The surface covered by the binder was a face of β-strands bordered by loops, with aromatic and aliphatic side chains lying among charged ones. It belonged to a DUF4136 domain-containing protein from Gammaproteobacteria, and the binder was a 63-residue minibinder.

Target sequence: MTDPMKAGVLGLSLLTACTTLTVQTDYDTSYNFSTLNTYAWLEGKVPSNDIRINNTLTINRVVSAVNNTLQSKGYTLADKDKADFYVTWFGGIENKIQLEGINTYYGHLGYGSSSLGHGSYWPGFSRTYTYEYQQGTLIIDFTDSKSKQLIWRGTGQDYVGDEKTPEQVTEDINRVVAEILGGFPPGSKPAL

Starting binder: GKSRYERFRDYLADYVEEHGLEAIDEASAAFILSSDVADDPDLIRNRIKASPELKRLYREFLQ

Co-folded model of the target and the binder:
Amino acid sequence: MTDPMKAGVLGLSLLTACTTLTVQTDYDTSYNFSTLNTYAWLEGKVPSNDIRINNTLTINRVVSAVNNTLQSKGYTLADKDKADFYVTWFGGIENKIQLEGINTYYGHLGYGSSSLGHGSYWPGFSRTYTYEYQQGTLIIDFTDSKSKQLIWRGTGQDYVGDEKTPEQVTEDINRVVAEILGGFPPGSKPAL
Amino acid sequence: GKSRYERFRDYLADYVEEHGLEAIDEASAAFILSSDVADDPDLIRNRIKASPELKRLYREFLQ
């Protein structure tokens, strides 16, 4: 009699990770990416007022993460004169403001849940509050060394948390770079 | 003499200093302004062509 339970269905669910990282990829759809083997860095300035991006420790974390990821995919670092494509990146941190509305008086009185209020206002009273947060953006560009055209761009955006240890910062950058480069080369299929 | 693309790079540097990077395609502007690109007008030209915002700014520069 068990039917079923639905239990077996629950065992089948693949959890969608609740992540705030968003990744976008764009590329030249006529370009043959299978010809690429070697890459080189172009030294890019990171124009930023935020020293969390424009400093040697952060720059080295990004460069190491990209090198490790590209080399795990079979690409080889080479001199600029011998590379098939160039790598550059940009990083920025922006302060953001979120407006939130609360539409009921009961929500104003609750500690996270609605309750019968004792206020003198009508039900459905609304108010607005603001809070600030930081959003980080990382962009990785690949440029063909012969045609000198942009052929691939990956963009990752995520919230920037406070009070991270150096190890947590490294882990976050490694994760973000791996997610961005997951779309390179275009058309690669994840292992099943 | 600098090519017009190298002069545009100088113009772009002034534009970014005045208006901030958020006023323009940030990654393409940072690419063009990098020291490794400064002497290669082909890299500058092709990145302008890949960016609608930089194409607009380049047309303003030519005026």

The starting design, which served as the first reference, laid its second helix against the target's Phe90 and Ile139, and its third against Lys148 and Leu150. All structures and binding effects described here were computed, and only experiments could confirm them.

The first step combined D36N, D40N and R47K and was predicted to destabilize the complex greatly. In the reference, the binder's loop residues Asp36 and Asp40 bound the target's Glu43 backbone and Lys148, respectively, while Arg47 on the third helix paired with the target's Asp141. Asparagine lacks charge and lysine offers fewer hydrogen bonds than arginine, but the variant could not be placed reliably, and the causes remained entangled.

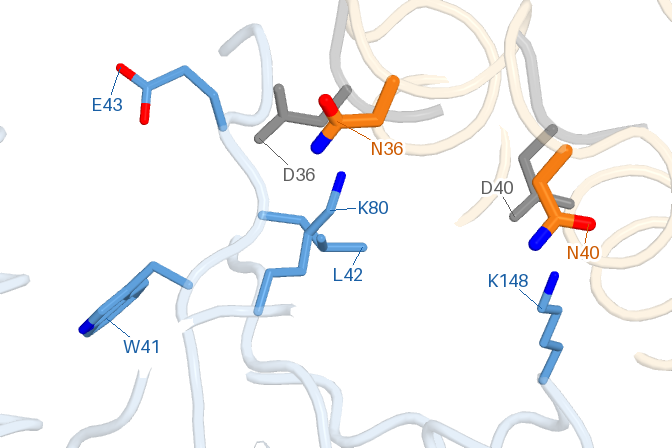
D36N and D40N overlaid on the reference pose near the target's Leu42, Glu43 and Lys148, with old side chains gray, new ones orange and target residues blue. In every panel, a dashed line is a polar contact in that particular model; only those that persist from model to model count as bonds in the text.

A27Q, L43Y and A50S together gave a large predicted loss. The original binder residues had packed against the target's Ile139, Lys148 and Leu150, in that order. Each replacement added polarity and size to a nonpolar contact, which may explain why no dependable binding arrangement emerged.

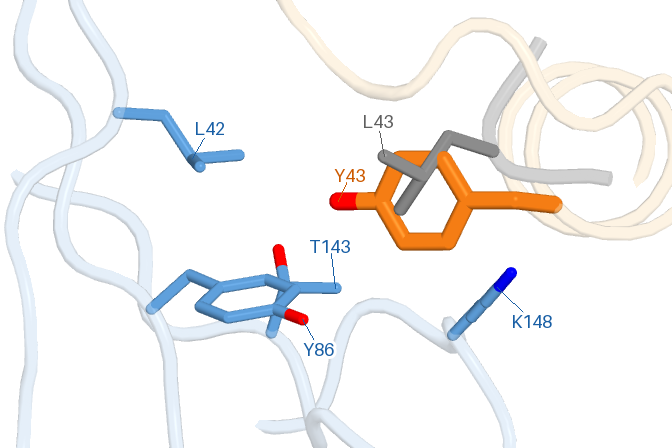
L43Y overlaid on the reference pose beside the target's Leu42, Tyr86, Thr143 and Lys148.

With E26M, A30P and D42V, predicted stability fell sharply and the binder's position became uncertain. Its Glu26 and Ala30 had rested on the target's Phe90 and Pro47, and its Asp42 had formed a salt bridge with the target's Lys148. Proline could have distorted the second helix and valine could not keep the bridge, although neither was tested alone.

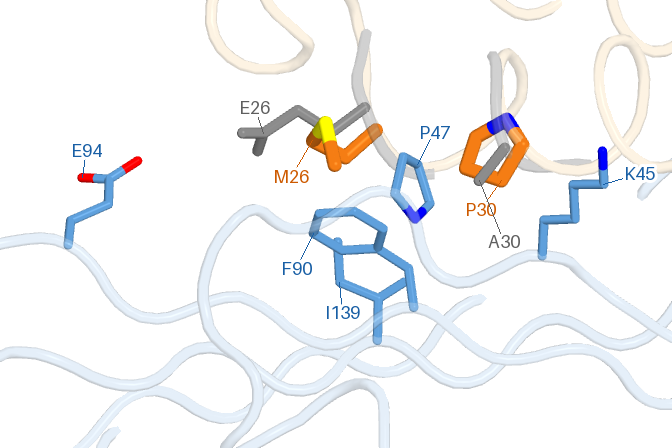
A30P and E26M overlaid on the reference pose near the target's Pro47, Phe90 and Glu94.

The next step, A23S, E26L and L54I, was predicted to stabilize the complex and became the reference. On the second helix, Leu26 kept the packing on the target's Phe90 while removing a negative charge near the target's Glu94. The binder's Phe31 also gained contact with the target's Thr143. Positions 23 and 54 made no persistent contact before or after, so relief of repulsion was a plausible explanation, but the gain belonged to the three mutations jointly.

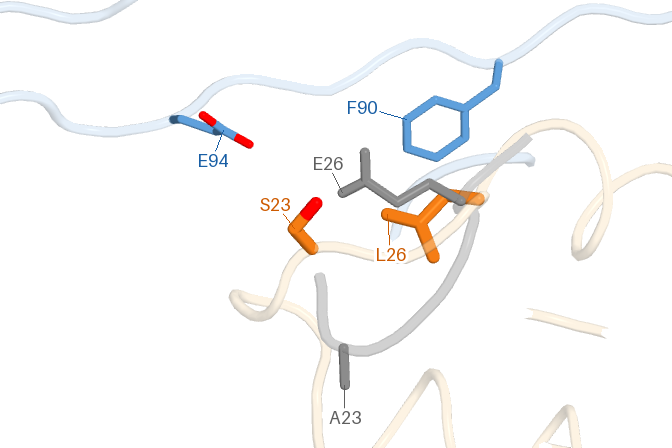
E26L and A23S with the target's Phe90 and Glu94.

A27M, S28G and L33Y, all on the second helix, brought a large predicted loss. The binder's Ser28 had hydrogen-bonded to the target's Arg153, whereas its Leu33 only grazed the target's Lys45. Glycine removed the hydroxyl and might have loosened the helix, and methionine needed more room than Ala27 against the target's Ile139. No trustworthy model of the complex was available to separate these effects.

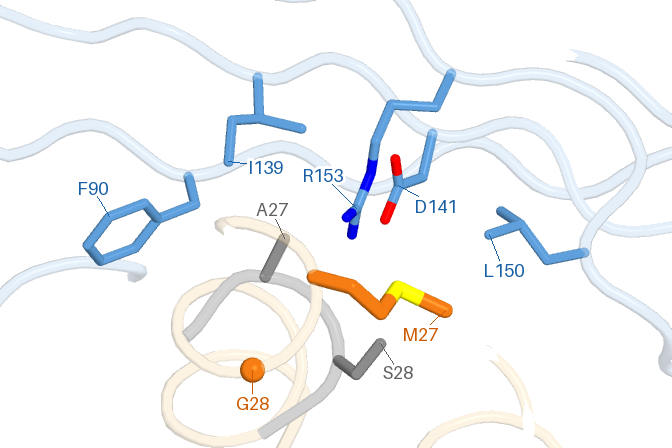
A27M and S28G near the target's Phe90, Ile139 and Arg153.

R47M alone was predicted to destabilize the complex severely, leaving the binding mode unresolved. The binder's Arg47 had made a salt bridge to the target's Asp141, hydrogen-bonded to Thr143 and packed on Leu150. Methionine could imitate its aliphatic stem but not its charged tip. Those polar interactions apparently outweighed any repulsion from the target's nearby Arg153.

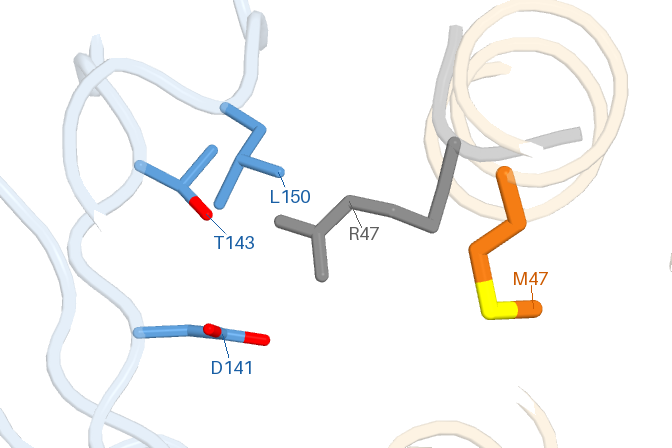
R47M overlaid on the reference pose with the target's Asp141, Thr143 and Leu150.

A large predicted loss followed A27H, S34L and N46Q, with no well-defined placement of the binder. Its Ser34 had hydrogen-bonded to the backbone of the target's Glu43, and its Asn46 to the backbone of Ser147 and Lys148. Leucine has no hydroxyl, and glutamine carries its amide farther out. Either change, or a ring at position 27, could have spoiled the fit.

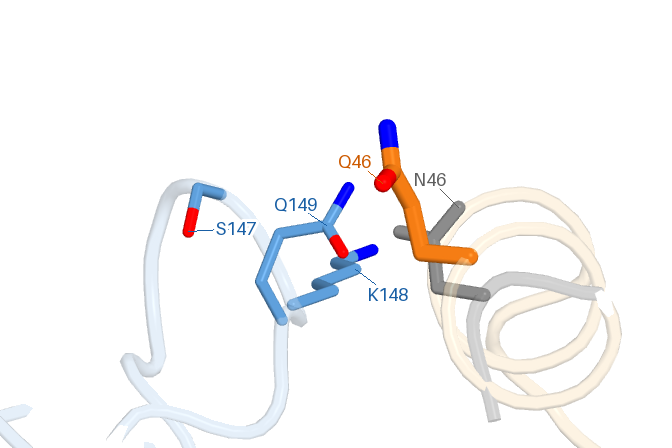
N46Q overlaid on the reference pose beside the target's Ser147, Lys148 and Gln149.

The single mutation I24A gave a predicted gain and was carried into a new reference. Ile24, on the second helix, had made no lasting contact, but the backbone of Ala24 hydrogen-bonded to the target's Arg153, and the binder's Ala27 now reached Phe90 as well as Ile139. The smaller side chain may have let the helix settle more snugly. The gain came despite the loss of salt bridges from the binder's Asp25 and Asp42 to the target's Arg153 and Lys148, respectively.

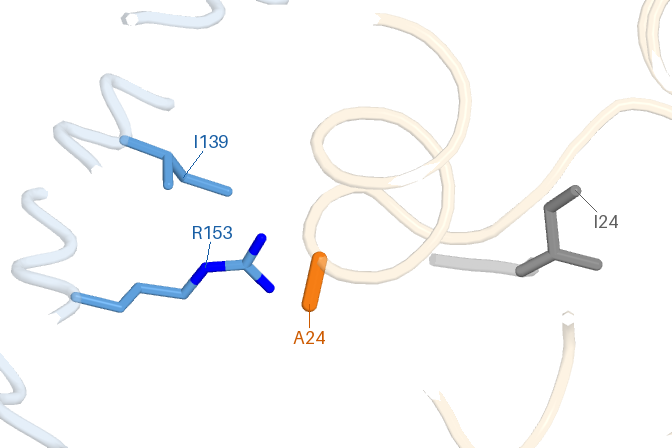
I24A with the target's Ile139 and Arg153, the earlier binder overlaid on the new pose.

R47L was predicted to weaken the complex greatly and gave no credible bound structure. Like methionine, leucine could in principle pack on the target's Leu150 but offered no polar partner to Asp141 or Thr143. The two single mutations thus suggested that hydrophobic contact was not enough here.

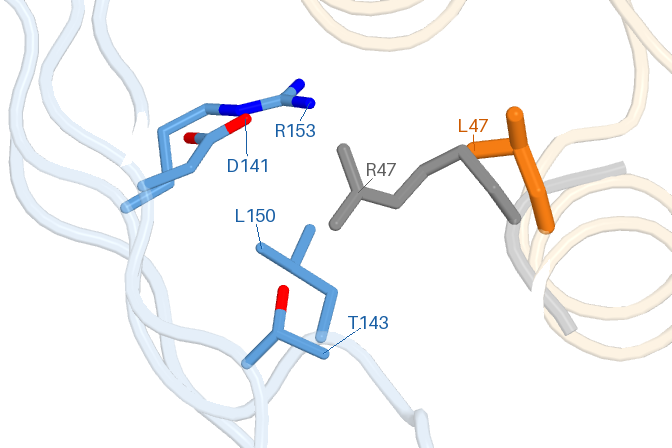
R47L among the target's Asp141, Thr143, Leu150 and Arg153.

For D36Y, the prediction was a large loss of stability. The binder's Asp36 had packed on the target's Leu42 and Glu43 and hydrogen-bonded to the Glu43 backbone, whereas Tyr36 maintained no contact with the target. The short aspartate's fit to this loop seemed to matter more than its unfavorable proximity to the glutamate's charge.

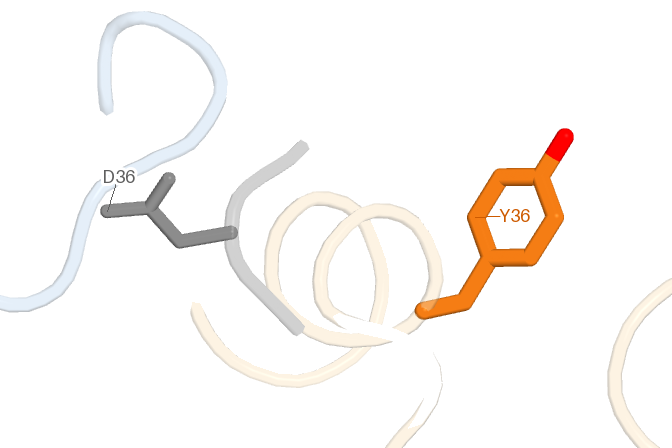
D36Y with the earlier binder overlaid on the new pose, and no target residue near enough to be drawn.

A27W was predicted to destabilize the complex substantially. Alanine had touched the target's Phe90 and Ile139, and tryptophan extended this packing to Gly91, Gly92 and Thr137. However, the binder shifted. Its Phe31 reached the target's Phe90, but Leu26 left that ring, and both Ala24 and Ser28 lost their hydrogen bonds to the target's Arg153. The indole appeared to enlarge its own contact by displacing its neighbors.

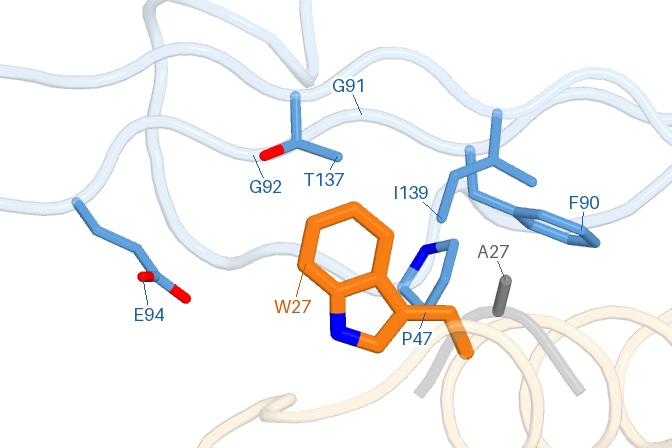
A27W with target residues including Phe90, Gly91, Gly92, Thr137 and Ile139.

Combining E22Q, A27V and D36T produced a large predicted loss and an indeterminate complex. Gln22 removed a binder charge near the target's Glu94, but any benefit was hidden. Branched valine may have crowded the target's Phe90 and Ile139, or threonine may have failed to reproduce the bond from Asp36 to the target's Glu43 backbone.

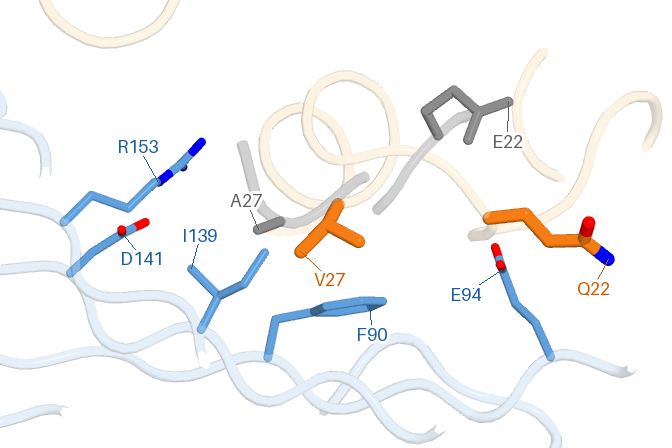
A27V and E22Q overlaid on the reference pose near the target's Phe90, Glu94 and Ile139.

S34K on its own led to a steep predicted loss, and the model did not settle on a binding arrangement. Lysine might seem a good partner for the target's Glu43, but the binder's Ser34 had bound that residue's backbone. A long, flexible side chain was probably ill suited to replace this short-range hydrogen bond.

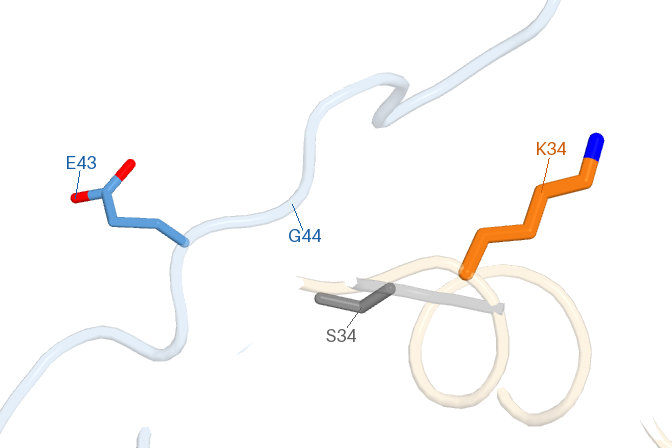
S34K beside the target's Glu43 and Gly44.

L43K was predicted to destabilize the complex strongly. On the third helix, Leu43 had packed against the target's Tyr86 and Lys148. The variant could not be positioned with confidence, but it would have put a positive charge into a nonpolar contact beside the target's own lysine, a likely source of the penalty.

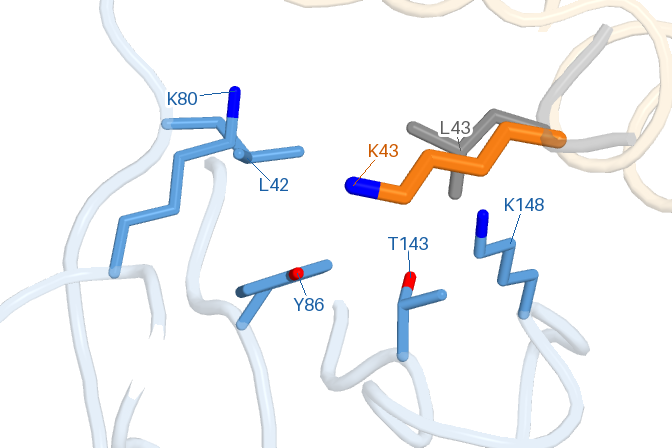
L43K overlaid on the reference pose with target residues including Lys80, Tyr86 and Lys148.

The step joining S35N, D36N and L43R gave a large predicted loss, again without a reliable bound model. The binder's Ser35 had only brushed the target's Glu43, Asn36 altered the neighboring backbone-binding group, and Arg43 introduced a charge where leucine had met the target's Tyr86 and Lys148. The result agreed with that of L43K, though the loop mutations could also have contributed.

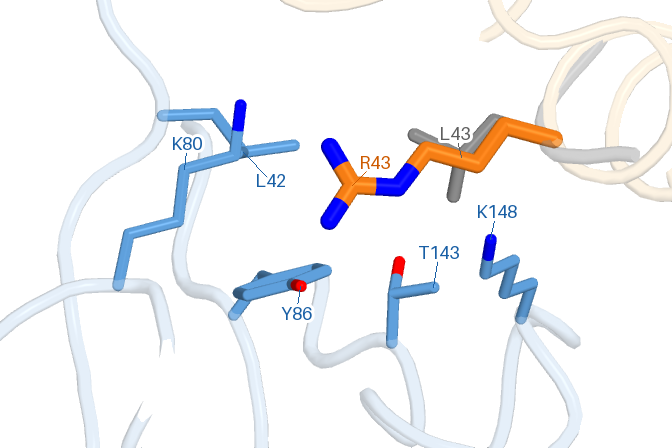
L43R overlaid on the reference pose with target residues including Lys80, Tyr86 and Lys148.

The best design carried A23S, I24A, E26L and L54I, a large predicted gain over the start. In its confidently modelled interface, Ser23 also packed on the target's Thr137.

Final binder: GKSRYERFRDYLADYVEEHGLESADLASAAFILSSDVADDPDLIRNRIKASPEIKRLYREFLQ

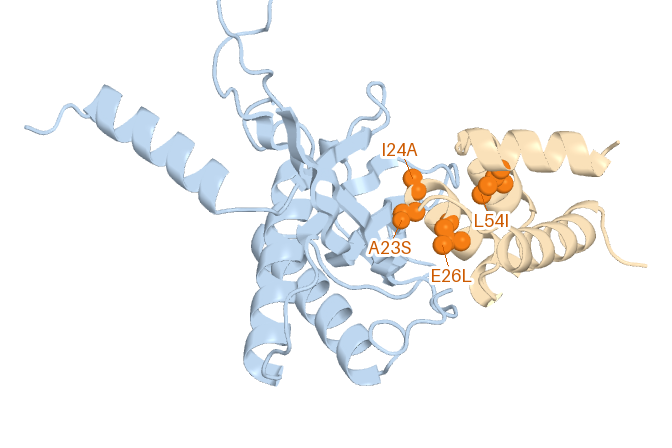
The whole final complex, with the target pale blue, the binder pale orange and side chains that differ from the start as orange spheres.

Overall, the predictions favored a close-fitting second helix, with alanine at binder position 24 near the target's Arg153 and at position 27 against Phe90 and Ile139. Leu26 suited the surface by the target's Phe90 and Glu94, though it was tested only with other mutations. The binder's Ser28 and Phe31 completed this contact.

Elsewhere, the predictions favored Arg47 facing the target's Asp141 and Thr143, nonpolar Leu43 against Tyr86 and Lys148, and short, polar Ser34 and Asp36 at the Glu43 backbone. The binder's Asp40 and Asn46 held the Lys148 loop but were never varied alone. The changes to avoid were bulk at position 27, long or aromatic replacements at 34 and 36, positive charge at 43, and hydrophobic substitutes for Arg47.